# Side-chain changes in a nanobody against a Fibrobacter protein

The target was a plasmid maintenance system killer family protein from Fibrobacter.

Target sequence: MANGGGVLKIEFRDKELEHCATDEAYAIRRMGKKRAICYRNRIFSLISAENFADLLHYPGRFHELVGNRKGQWACDLDQPYRLIIWGAEPDKAVIWAEVTEAEVIEIVDYHK

Starting nanobody, numbered sequentially along the chain: QVQLVESGGGVVQPGRSLRLSCAASGFTGKILMMGWYRQAPGKQRELVASIAAGSGTTNYADSVKGRFTISRDNSKNTMYLQMNSLKPEDTAVYYCATIYYVPSLSDVYLHWGQGTQVTVSS

Here is the predicted structure of the unmutated complex.
Amino acid sequence: MANGGGVLKIEFRDKELEHCATDEAYAIRRMGKKRAICYRNRIFSLISAENFADLLHYPGRFHELVGNRKGQWACDLDQPYRLIIWGAEPDKAVIWAEVTEAEVIEIVDYHK
Amino acid sequence: QVQLVESGGGVVQPGRSLRLSCAASGFTGKILMMGWYRQAPGKQRELVASIAAGSGTTNYADSVKGRFTISRDNSKNTMYLQMNSLKPEDTAVYYCATIYYVPSLSDVYLHWGQGTQVTVSS
Repeated sequence: MANGGGVLKIEFRDKELEHCATDEAYAIRRMGKKRAICYRNRIFSLISAENFADLLHYPGRFHELVGNRKGQWACDLDQPYRLIIWGAEPDKAVIWAEVTEAEVIEIVDYHK
Repeated sequence: QVQLVESGGGVVQPGRSLRLSCAASGFTGKILMMGWYRQAPGKQRELVASIAAGSGTTNYADSVKGRFTISRDNSKNTMYLQMNSLKPEDTAVYYCATIYYVPSLSDVYLHWGQGTQVTVSS
């Protein structure tokens, strides 16, 4: 969980993803060098952002999802993988500039 | 107690260079990444450059690629940003930041420096 002025608070749903964020060698063994570097850069962006709206200014094409993933966001890793992040309940109006807590959910292959 | 000490900011003419330094001390954990961010008046803070502690992999904002170079001296826990071919658009407060992990607490922390002003104008 990151702390410091004006940053998102980050939780991990999957302990494997948390371990990959905090141990580069472990991440490389688990997901390969290219994906590990991308993933860790995206995590560092999340920790550095002030809120979800701020993520639009970071590399990786952070964007809100629709449909059954409404309230979640995605960003690019190495093709074809994306990182999925939970931000808010799907049935509520959301002002993303006010959302300051995030949960890293999973890495998905968007071709599957 | 974590401390980030920035230096090297100032006022320069367009086309000139500056080198920013950030010395980190007081960590009780493992540094994962160090980086430079900047914030111009009325704009949101943006990542300028970062360097991973383990692999040394660098990342740059598109607006500074080819002009700025981030580097790190691991023996001193010091990070540098060489800024060449400065433009008025580079005017901002530049913040050193570090992300570190404390295994005993299983927590990741972000710490910011106080910021150093870089002004590029004639």

All structures and binding changes described here were predicted by computation, not observed in experiments.

## CDR3 and CDR2 around target I47 and E24

Trial 1 made the change L110Y in the binder's CDR3 loop. The leucine lay against target I47, and its backbone hydrogen-bonded to that of target N3. Predicted binding was much weaker than for the starting design, which remained the reference, the best design so far. No reliable bound arrangement emerged, perhaps because tyrosine was too bulky for this spot.

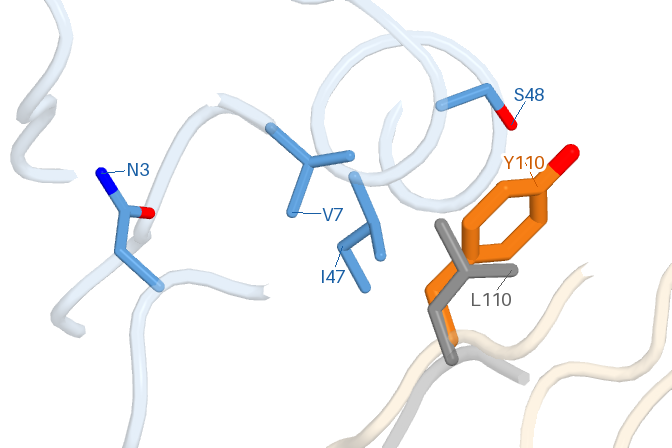
Binder change L110Y, with the old side chain in gray, the new one in orange and target N3, V7, I47 and S48 in blue. Throughout, dashed lines are the polar contacts of just the one model drawn; the discussion ignores those that don't recur across predictions.

Trial 2 tested S55K in CDR2, where the serine hydrogen-bonded to target E24 through both backbone and side chain. The variant scored below the reference and could not be placed with confidence. Although lysine complements glutamate in charge, it may have been too long to replace these close-range bonds.

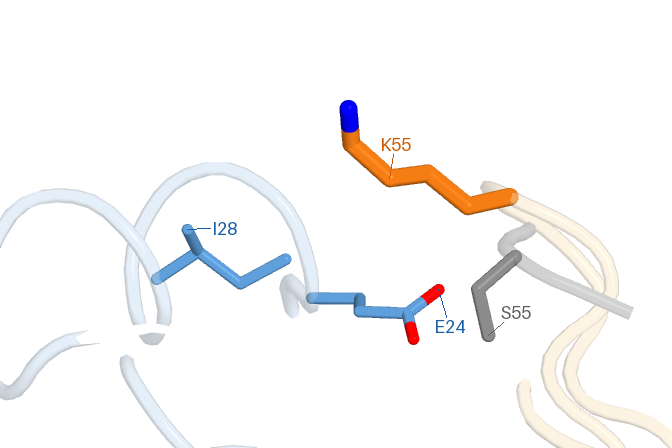
Binder change S55K with target E24 and I28.

Trial 3 introduced A52W, replacing a CDR2 alanine that had no consistent contact with the target. The change was predicted to be advantageous and became part of the reference. Tryptophan rested against target E24, I37, R40 and F44 and hydrogen-bonded to N41, suggesting that its broad ring filled space alanine had left empty. Elsewhere, binder K30 gained a hydrogen bond to the backbone of target T22, binder N59 gained one to target N41, and binder V108 met target I47.

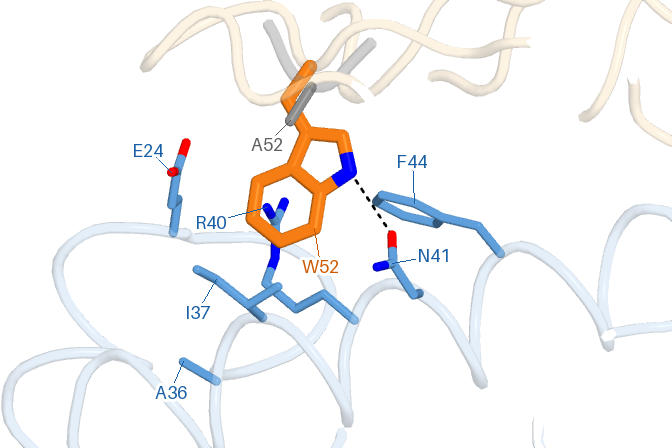
Binder change A52W among target E24, I37, R40, N41 and F44.

## The loops facing target T22, E24 and F44

In trial 4, Y101L replaced a CDR3 tyrosine that leaned on target T22. This variant was expected to be a far weaker binder than the new reference. Its position on the target was uncertain, but the result suggested that hydrophobicity alone could not stand in for tyrosine.

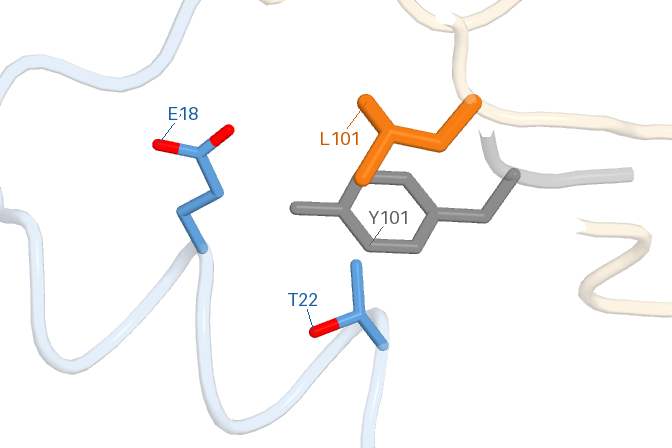
Binder change Y101L with target E18 and T22.

Trial 5 returned to the serine that bonded to target E24, this time with S55G. The change was predicted to be severely damaging, and it yielded no dependable complex. Glycine has no hydroxyl to offer the glutamate and may also have loosened the loop.

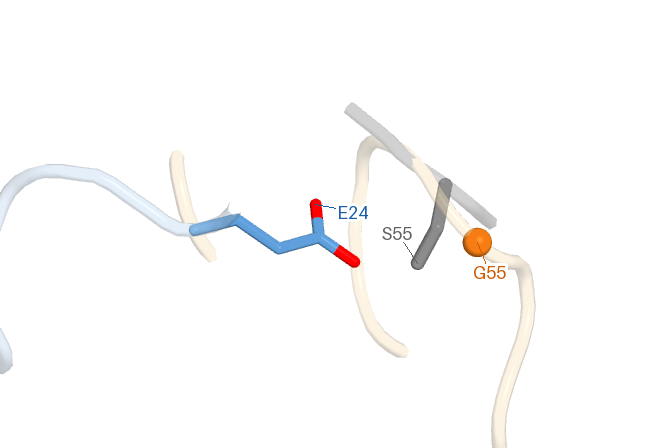
Binder change S55G with target E24.

Trial 6 made I99H in CDR3, where isoleucine sat against target F44 and I47. It scored far below the reference, with no clear binding geometry. A polar imidazole was probably a poor partner for these hydrophobic side chains on the target's helix.

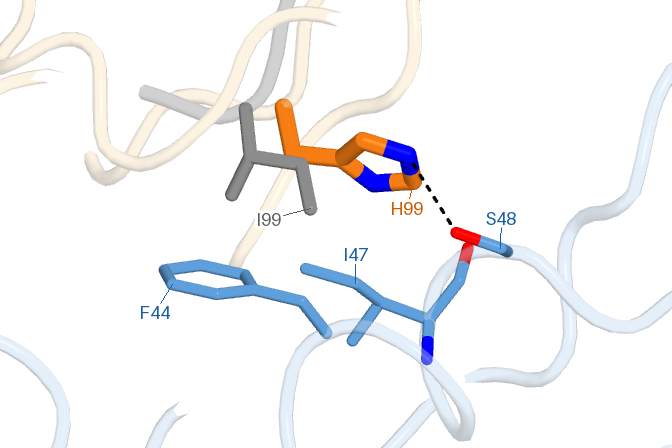
Binder change I99H with target F44, I47 and S48.

Trial 7, S55N, exchanged the hydroxyl facing target E24 for an amide. Predicted binding was much weaker, and the nanobody's placement was unresolved. Since asparagine can also donate hydrogen bonds, the site seemed to depend on serine's particular size and geometry.

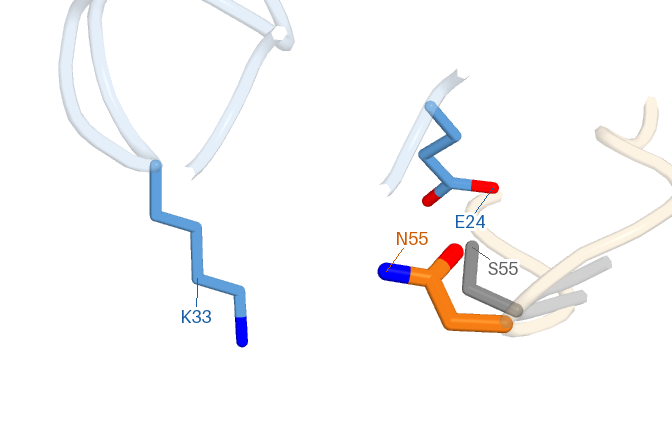
Binder change S55N, laid onto the earlier design's pose, with target E24 and K33.

Trial 8 tried I99Y at the isoleucine touching target F44 and I47. The variant was expected to be a much weaker binder, again without a trustworthy bound structure. Taken with histidine, this suggested that the patch preferred a compact aliphatic group to a ring bearing polar atoms.

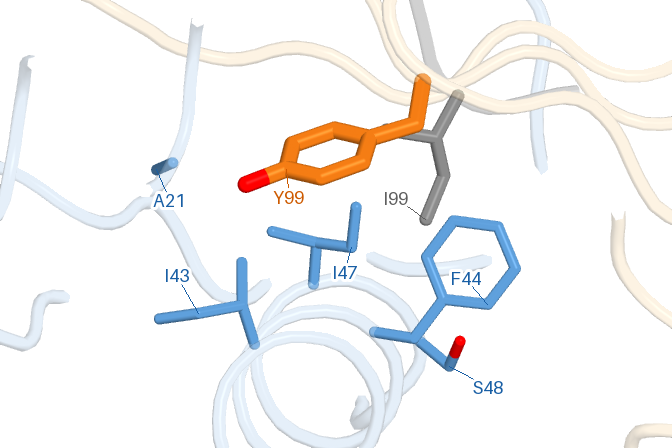
Binder change I99Y with target A21, I43, F44, I47 and S48.

## CDR3 beside target I47

Trial 9 made L110I, rearranging the branches of the leucine that contacted target I47. Predicted binding was far stronger, and this design, carrying both A52W and L110I, became the reference. Isoleucine kept the I47 contact and also reached target S48, although binder S55 lost its backbone hydrogen bond to target E24. Branching closer to the backbone may have given a snugger fit against the helix.

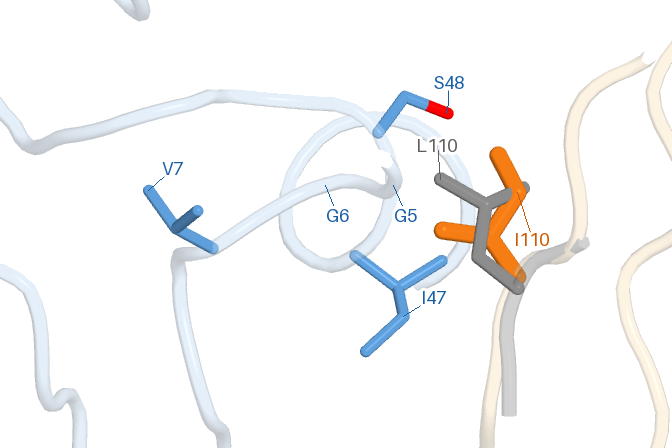
Binder change L110I with target G5, G6, V7, I47 and S48.

In trial 10, V108T altered a valine that by now only grazed target T22 and I47. The change was predicted to be highly damaging. Threonine brushed the same residues, so its own contacts did not explain the drop. However, hydrogen bonds from binder N59 to target N41 and from binder Y101 to target E18 disappeared, so valine may have helped position the binding loops.

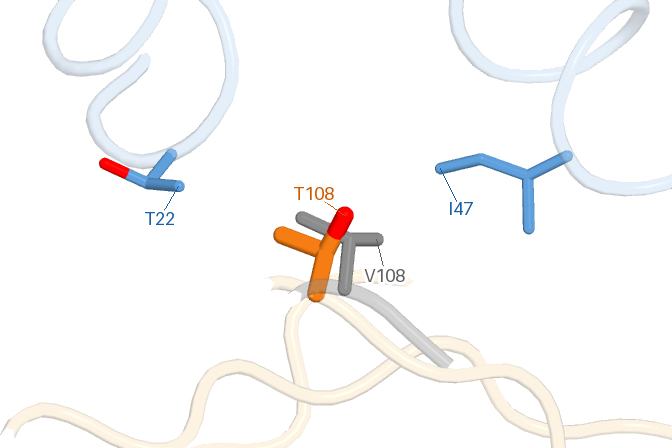
Binder change V108T with target T22 and I47.

## CDR3 beside target E18 and T22

Trial 11 tested Y101I. In the current reference, the tyrosine both lay on target T22 and hydrogen-bonded to target E18. The variant scored below that design. Isoleucine retained T22 but could not bond to E18, a likely cause of the decline. Binder W52 regained a hydrogen bond to target N41 and binder S55 its backbone bond to target E24, while binder Y95 lost contact with target N3.

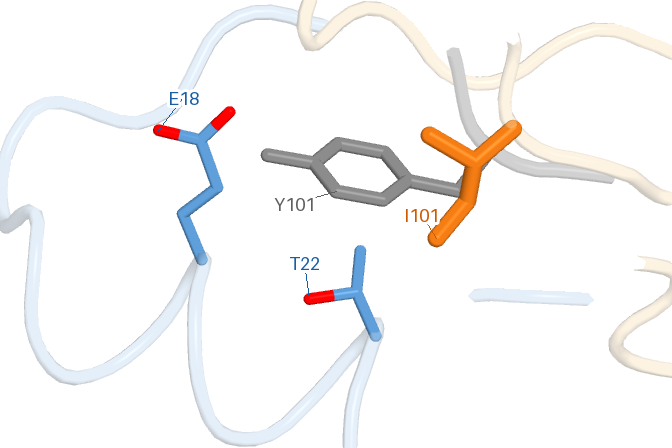
Binder change Y101I with target E18 and T22.

Trial 12 put an acid in place of the same tyrosine, Y101D. Predicted binding was much weaker. Aspartate still touched target T22, but the E18 bond was gone and the nanobody shifted, possibly through repulsion between the two acids. The same W52 and S55 bonds returned and binder W112 met target N3, without making up the loss.

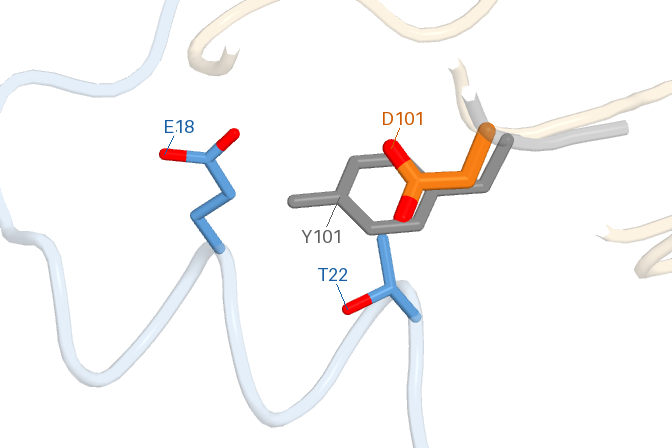
Binder change Y101D with target E18 and T22.

Trial 13, Y101Q, offered target E18 and T22 a neutral amide instead of the tyrosine. This design was expected to be a weaker binder. Glutamine kept the T22 contact, and the W52 and S55 bonds reappeared, but it formed no bond to E18. Tyrosine's merit seemed to be a rigid ring that covered T22 while holding a hydroxyl within reach of E18.

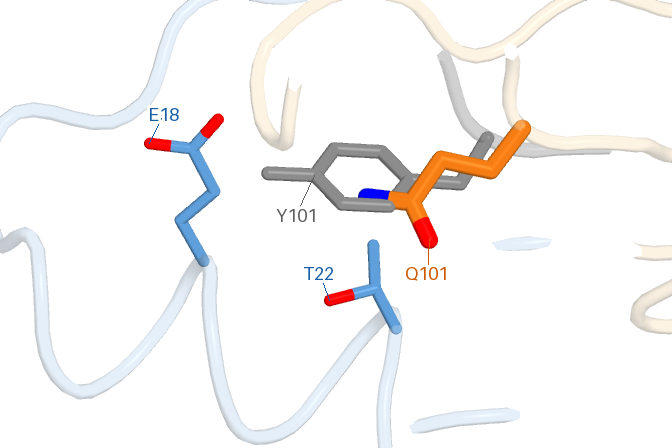
Binder change Y101Q with target E18 and T22.

## Along the target helix from I37 to S48

Trial 14 made W52Q, replacing the ring that spanned target E24, I37, R40 and F44. The change was predicted to be damaging. Glutamine still touched F44 and hydrogen-bonded to target R40, N41 and the backbone of I37. Binder T57 also met I37 and the S55 backbone bond returned, but the binder lost its N59 bond to N41, its Y101 bond to E18 and its Y95 contact with N3. The new polar links apparently counted for less than tryptophan's broad packing and the contacts that accompanied it.

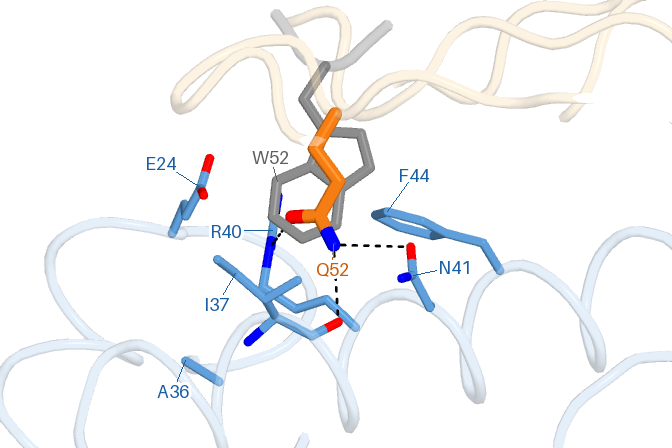
Binder change W52Q among target E24, I37, R40, N41 and F44.

Trial 15 introduced I110T where isoleucine nestled against target I47 and S48. It scored far below the reference and gave no convincing complex. Threonine branches at the same point as isoleucine, so the position probably needed nonpolar bulk as well as that shape.

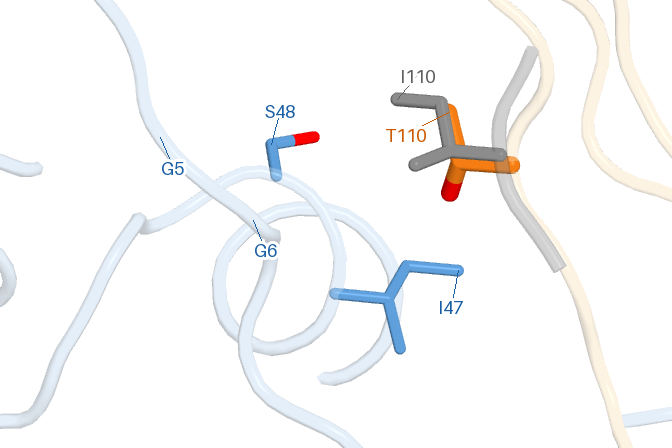
Binder change I110T with target G5, G6, I47 and S48.

## The CDR3 edge of the interface

In trial 16, D107R reversed the charge of a binder residue with no lasting target contact. The variant scored above the reference and replaced it. Arginine lay near target K9, a like charge, which did not explain the gain. Neighboring binder S106, however, formed new hydrogen bonds to target K15 and E18, so the benefit may have come indirectly through an adjustment of the loop.

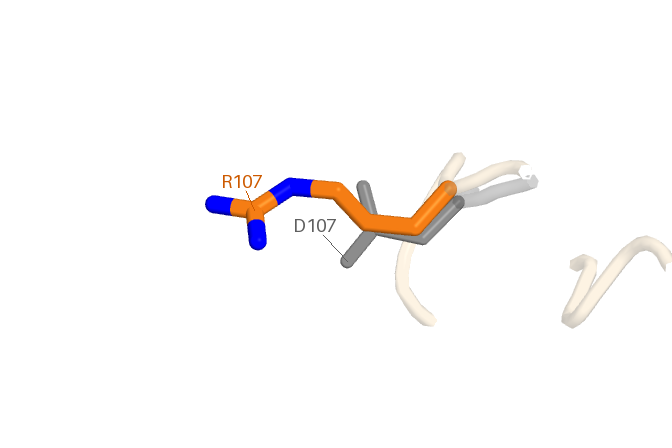
Binder change D107R, with no target residue close enough to be drawn.

## The interface as a whole

The best design combined A52W, L110I and D107R, and its predicted binding was far stronger than that of the starting nanobody.

Final sequence: QVQLVESGGGVVQPGRSLRLSCAASGFTGKILMMGWYRQAPGKQRELVASIWAGSGTTNYADSVKGRFTISRDNSKNTMYLQMNSLKPEDTAVYYCATIYYVPSLSRVYIHWGQGTQVTVSS

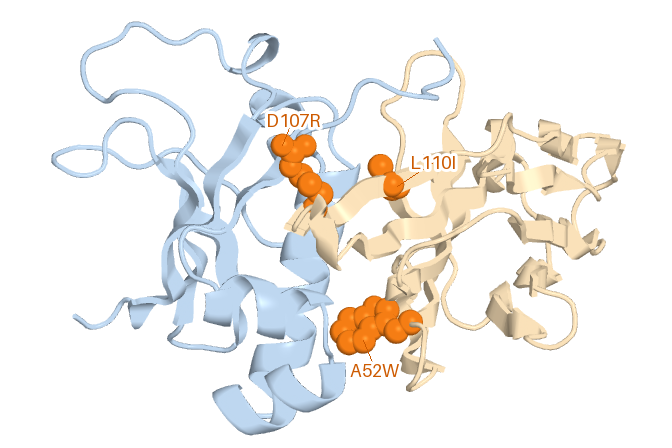
The final complex, with the target in pale blue, the binder in pale orange and side chains that differ from the start as orange spheres.

The predictions favored a binder that covered the target's helix around F44 and I47 with well-fitted hydrophobic groups: tryptophan at binder position 52 and isoleucine at 99 and 110, with valine nearby at 108. Around that core, they favored precisely placed hydroxyls, with serine at 55 for target E24 and tyrosine at 101 for target E18 and T22. Arginine was preferred to aspartate at 107, perhaps for its effect on binder S106.

Other binder contacts went untested. L32 and M33 lay against target F44, while framework residues Y37, Q44 and R45 engaged target S48, H57 and E50, respectively.

The changes to avoid, according to the predictions, were polar rings at 99 or 110, threonine at 108 or 110, and smaller replacements for the tryptophan at 52. Every tested substitute for S55 or Y101 also weakened predicted binding, even those capable of hydrogen bonding.